Changing a minibinder against an AraC-type protein

The starting design is a 64-residue minibinder that lays its second and third helices against the strands and loops of its target, an AraC-type arabinose-binding/dimerisation domain-containing protein. All structures and binding effects described here are computed rather than measured.

Target sequence: MKLASLVNDLQYNESRPTVQVLLETETGKEIRIAFKEGQVMKEHKTPFSIVVEIFEGAIDFGVNGNIYNLKKGDLIALGGGIPHDLKAMETSTVRLSLNKADSAKRVEDVVKNS

Starting binder: SVRARFNYVIRNIKDPDEKSRAGQQVLAEVRREAAAQGPHSKRALEEVELANAMLYDILVKLYF

Helix 2 makes largely polar contacts, while helix 3 runs from the target loop around Asn13 to a hydrophobic surface around target Val19 and Ile31. Each variant is compared with the parent sequence, the best binder so far.

The first variant is V48N+E49K+Y63D. In the parent, Val48 grazes target Asn13, Glu49 hydrogen-bonds to the target loop from Asn13 to Ser15, and Tyr63 rests on target Lys29, Ile31 and Leu98. If the binder acquires these changes, the complex is predicted to be far less stable. No reliable binding arrangement emerges. Lost loop bonds and lost aromatic packing are both plausible causes, but cannot be separated.

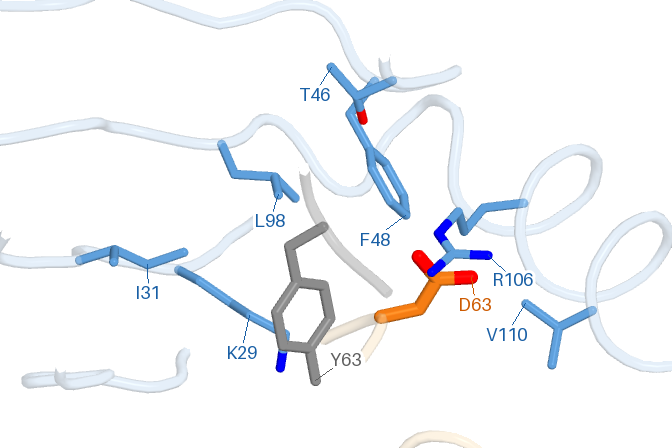
Y63D overlaid on the parent pose, with the old side chain gray, the new one orange and target residues, including Lys29, Ile31 and Leu98, blue. Throughout, dashed lines are the polar contacts of just the one model drawn; only those that persist from model to model count as bonds in the text.

Y56W replaces a helix 3 tyrosine that lies against target Arg16, Pro17, Val19 and Met41. The computed verdict on binding is much worse, and the binder cannot be placed with confidence. Tryptophan is still aromatic, so the site may be sensitive to the size and shape of the ring.

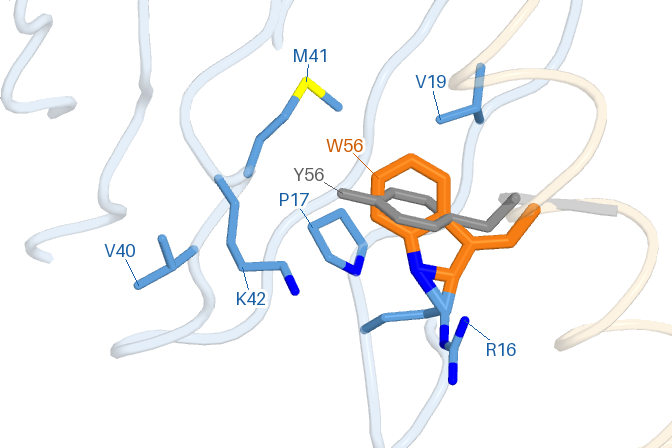
Y56W beside target Arg16, Pro17, Val19 and Met41.

P16K+E49D+L62N shortens the loop-binding Glu49 and replaces Pro16, which has no lasting target contact, and Leu62, which brushes target Phe48. When it comes to this variant, predicted binding gets better, and it becomes the parent sequence. Asp49 gives up target Asn13, keeps the bonds to the backbone of target Glu14 and Ser15, and adds one to the Ser15 side chain. Lys16 and Asn62 gain no contacts. The shorter acid may suit the loop better, although any of the three changes could contribute.

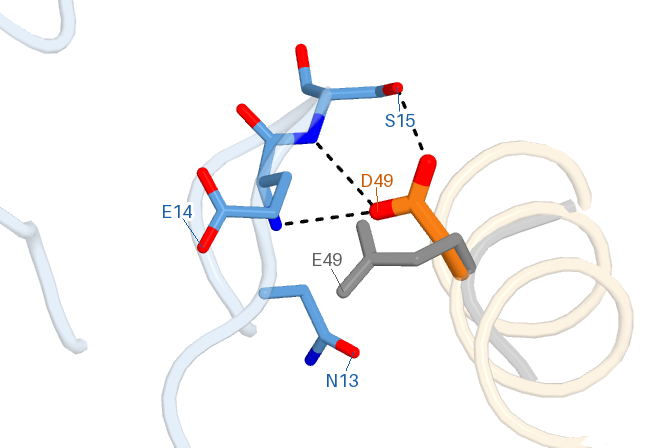
E49D beside target Asn13, Glu14 and Ser15.

V48I+N52K+F64M alters Val48, at the fringe of the interface; Asn52, which bonds to target Asn13 and the backbone of Arg16 and Pro17; and Phe64, which sits among target Val19, Ile31, Ile33, Met41, His44 and Leu96. With the binder so modified, its predicted affinity falls sharply. Met64 keeps most of the packing, but Ile48 and Lys52 turn toward target Gln11, and both Lys52 and the binder's Asp49 lose the parent's bonds to the loop backbone. A disturbed grip on that loop is one possible explanation.

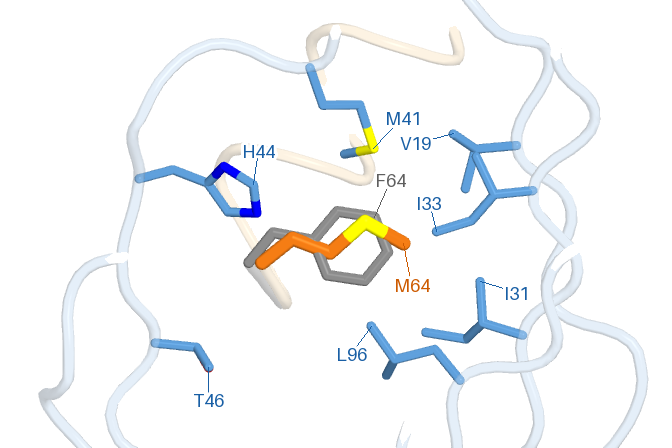
F64M among target Val19, Ile31, Ile33, Met41 and Leu96.

D49Y puts a ring in place of the aspartate that holds target Glu14 and Ser15. Assuming this change, the complex is expected to be much less stable. It has no dependable modelled structure, perhaps because tyrosine is too bulky to reproduce an acid's hydrogen bonds to the loop.

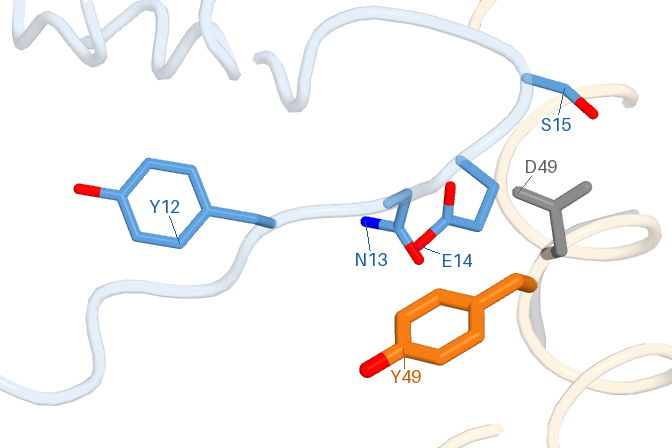
D49Y overlaid on the parent pose, near target Asn13, Glu14 and Ser15.

R21Y+Y56L+Y63D replaces Arg21, which forms a salt bridge with target Glu24, and both tyrosines that cover the target's hydrophobic surface. The verdict on predicted binding is a large loss, with no clear docking position. Giving up an ion pair and two rings together probably removes too much, though the share of each is unknown.

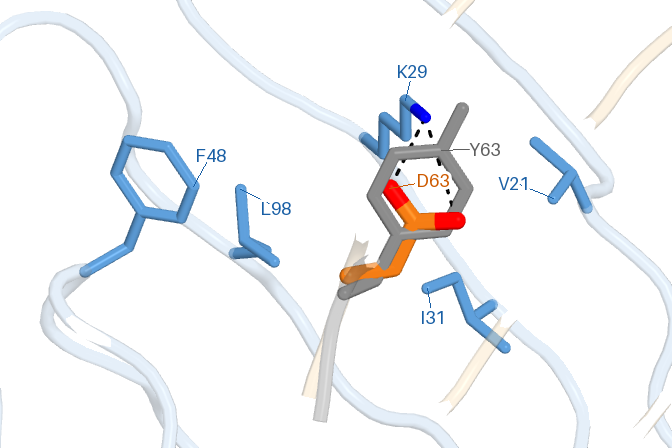
Y63D near target Val21, Lys29, Ile31 and Leu98.

A44G+D49E+N52E changes Ala44, which makes no consistent target contact, along with the loop-binding Asp49 and Asn52. For this combination, modelled binding gets worse. Gly44 stays out of the interface, both glutamates bond to target Asn13, and Glu49 pairs with target Arg16. Neither glutamate holds the loop backbone, which suggests that the new salt bridge is an inadequate substitute.

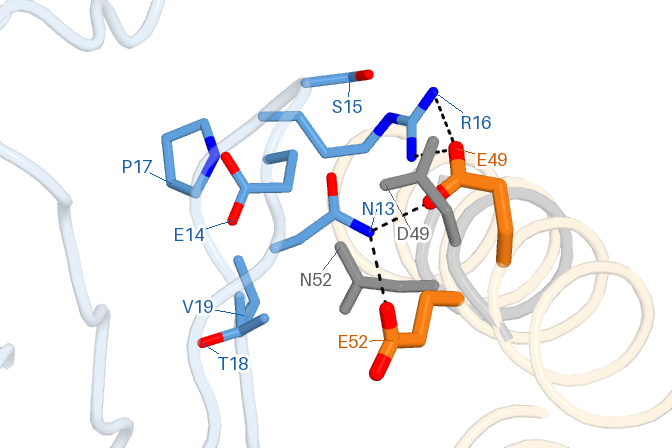
D49E+N52E along the target segment from Asn13 to Val19.

N52E alone isolates the change to the asparagine that links target Asn13 with the backbone of Arg16 and Pro17. Through this change, the binder's computed affinity falls. Glu52 retains only the bond to target Asn13, and the binder's Asp49 also shifts there from the loop backbone. An amide can donate hydrogen bonds to backbone carbonyls whereas a carboxylate cannot, which probably accounts for the loss.

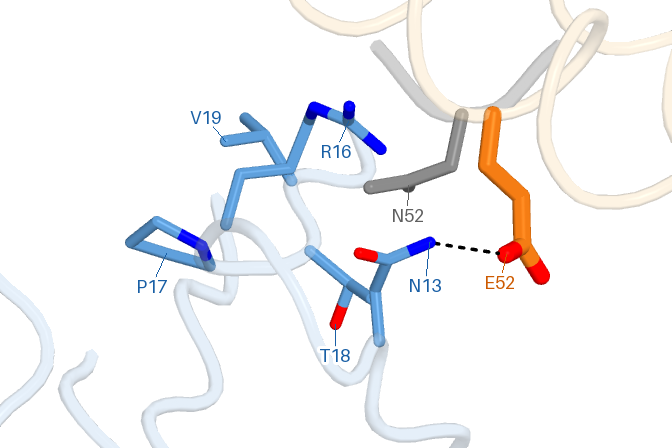
N52E beside target Asn13, Arg16 and Pro17.

D17Y removes a helix 2 aspartate that forms salt bridges with target Lys29 and Lys100 while lying near the like-charged target Glu24. Should the binder take on this tyrosine, the predicted complex is far less stable. Tyr17 leans on target Lys29, but the salt bridges are gone. Their attraction apparently outweighs any repulsion from the nearby glutamate.

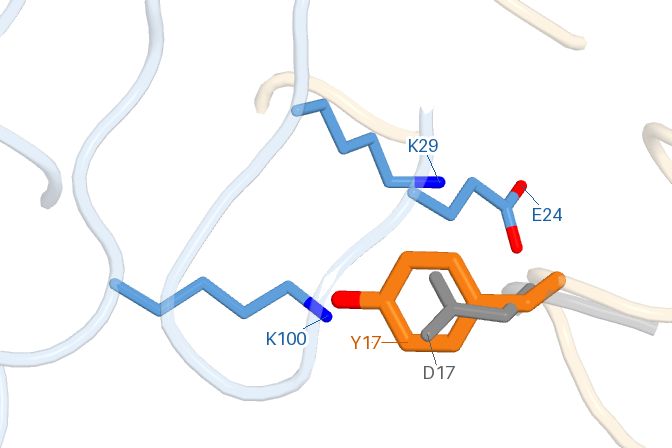
D17Y with target Glu24, Lys29 and Lys100.

R21G+A53N+Y63R involves Arg21, the partner of target Glu24; Ala53, which just reaches target Arg16; and Tyr63, which in this parent covers target Val21, Lys29, Ile31 and Leu98. The computed verdict is that binding worsens. Gly21 has no stable contact, and Arg63 leaves the tyrosine's site for target Pro47. Asn53 now lies against target Arg16, which also pairs with the binder's Asp57, but these gains seem too small to offset the losses.

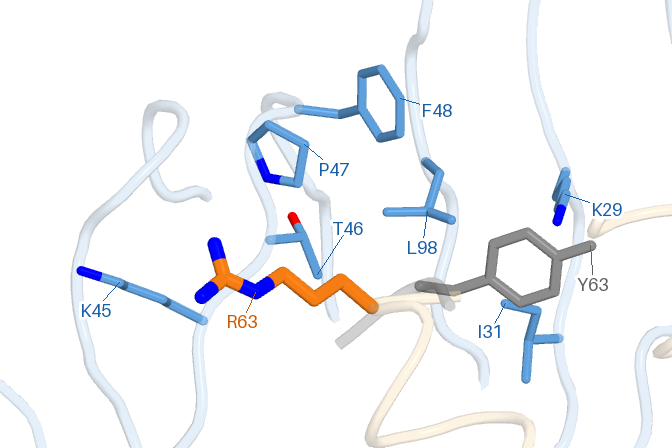
Y63R near target Lys29, Ile31, Pro47 and Leu98.

D17G strips away the side chain that bridges target Lys29 and Lys100. Here, predicted binding gets worse, though less severely than with tyrosine. Gly17 only skims target Glu24. Since both a large and a minimal neutral residue do poorly, the negative charge is probably what matters.

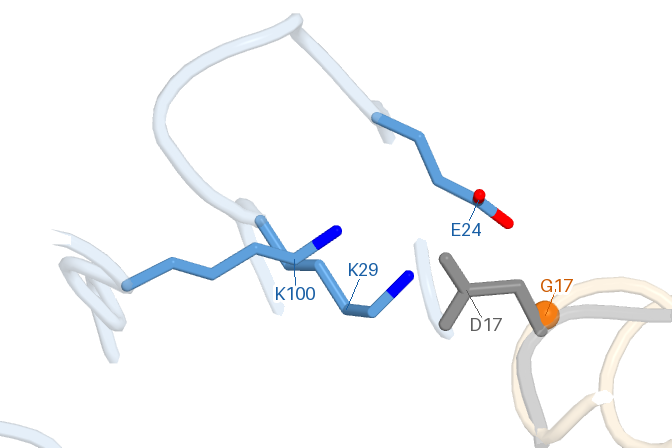
D17G with target Glu24, Lys29 and Lys100.

Q24D+A53L+Y63Q changes Gln24, which hydrogen-bonds to the backbone of target Val21, together with Ala53 near target Arg16 and Tyr63 on the patch around target Ile31. Modified in this way, the binder drops steeply in expected affinity, and its position on the target becomes uncertain. Loss of the glutamine's bond or the tyrosine's packing could be responsible, as could crowding by leucine.

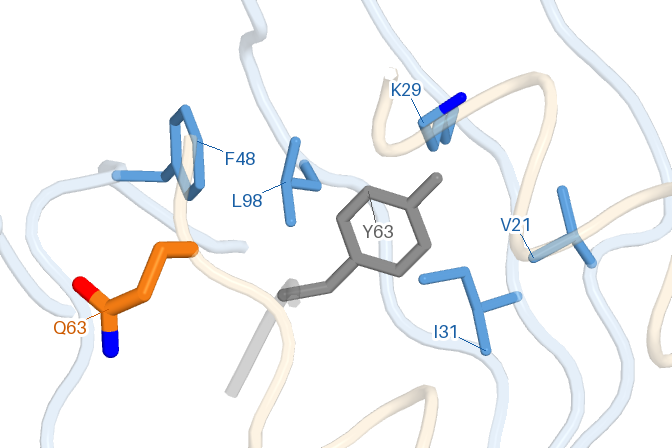
Y63Q overlaid on the parent pose, near target Val21, Lys29, Ile31 and Leu98.

Y56R exchanges the ring lying on target Arg16, Pro17, Val19 and Met41 for a flexible cation. Given this change, the complex is predicted to be far less stable, and no trustworthy pose results. A positive charge is presumably unwelcome beside the target's arginine. Together with the tryptophan result, this suggests a site closely fitted to tyrosine.

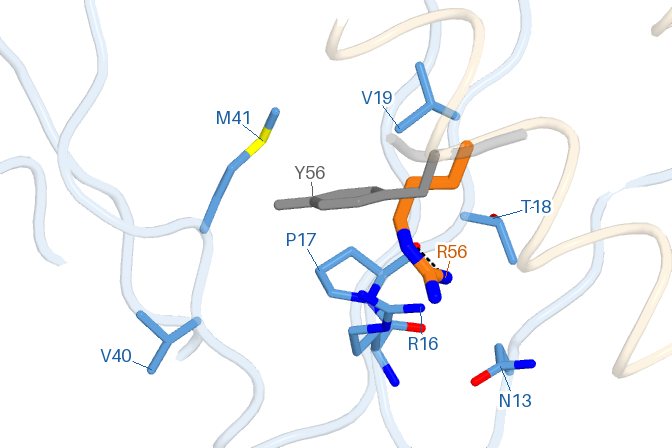
Y56R beside target Arg16, Pro17, Val19 and Met41.

N52D turns the amide that bonds to target Asn13 and the loop backbone into an acid of nearly the same size. The verdict on modelled binding is a severe decline. Asp52 and Asp49 each bond to target Asn13 and pair with target Arg16, but both let go of the loop backbone. As with glutamate, the missing hydrogen-bond donor is a likely cause, and extra length cannot be blamed this time.

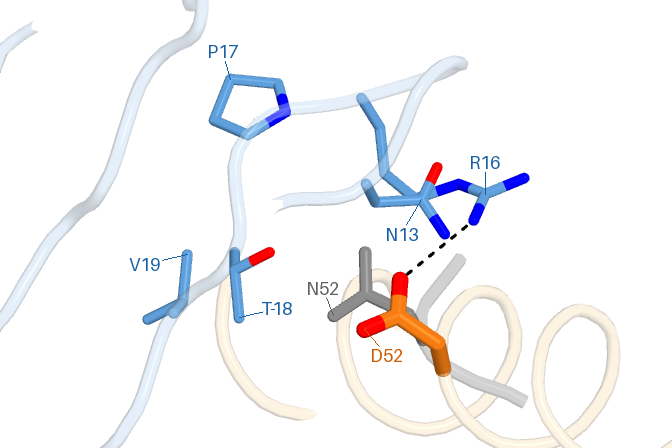
N52D beside target Asn13, Arg16 and Pro17.

R31F replaces a helix 2 arginine that rests against target Gln11. With this change to the binder, predicted affinity falls a long way. Phe31 still touches target Gln11, which gains a bond from the binder's Asn52, while the binder's Asp49 loses its bonds to target Glu14 and Ser15. The contacts at position 31 do not explain the loss, which may reflect a shift along the loop.

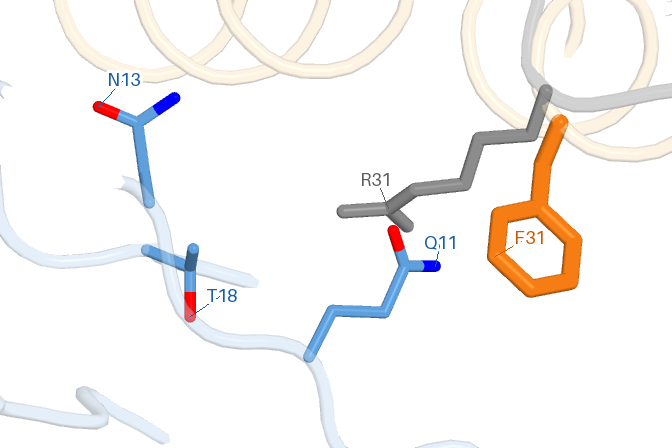
R31F near target Gln11, Asn13 and Thr18.

F64A trims the binder's last residue, whose ring contacts target Val19, Ile31, Ile33, Met41, His44 and Leu96. Once the binder acquires this alanine, the complex is predicted to be more stable, and the change is kept. The ring's packing disappears, but the Ala64 backbone hydrogen-bonds to target His44 and His84, and the binder's Val60 settles against target Met41 and His44. A small residue may let the end of helix 3 sit closer.

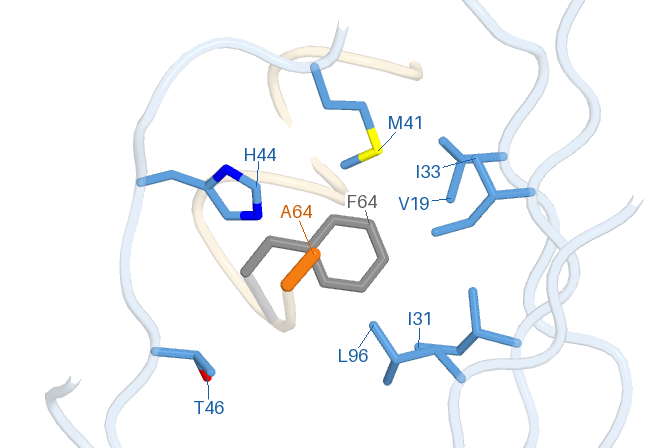
F64A among target Val19, Ile31, Met41 and His44.

The best design overall carries P16K+E49D+L62N+F64A. It is predicted to bind far better than the starting design, and its interface is modelled with confidence.

Final binder: SVRARFNYVIRNIKDKDEKSRAGQQVLAEVRREAAAQGPHSKRALEEVDLANAMLYDILVKNYA

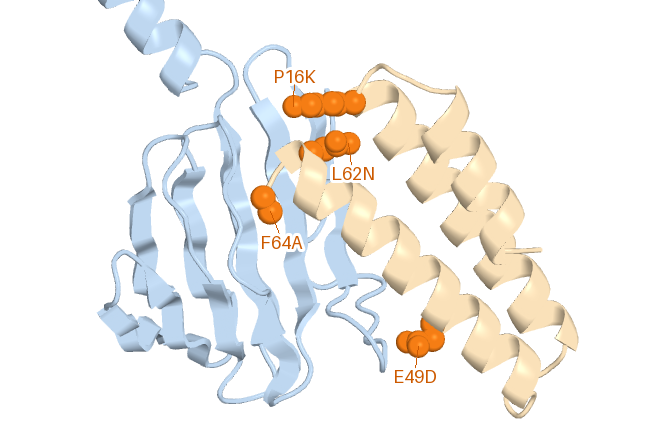
The whole final complex, with the target pale blue, the binder pale orange and side chains that differ from the start as orange spheres.

Against this target, the predictions favor short polar side chains that hold the backbone of the target loop from Glu14 to Pro17: aspartate at binder position 49 and asparagine at 52. A ring at 49 or an acid at 52 is best avoided, and new salt bridges to target Arg16 do not appear to make up for lost backbone bonds. On helix 2, they favor an acid at 17, facing target Lys29 and Lys100, and arginine over phenylalanine at 31. The binder's Arg21 and Gln24 also seem worth keeping, although they are changed only alongside other residues.

Over the target's hydrophobic surface, the predictions favor tyrosine at binder position 56, where neither tryptophan nor arginine serves. Tyrosine at 63 looks preferable to polar or charged replacements, again on the evidence of combined changes. At position 64 they favor alanine over phenylalanine, leaving the binder's terminal backbone to bond with the target's histidines and its Val60 to pack against target Met41 and His44.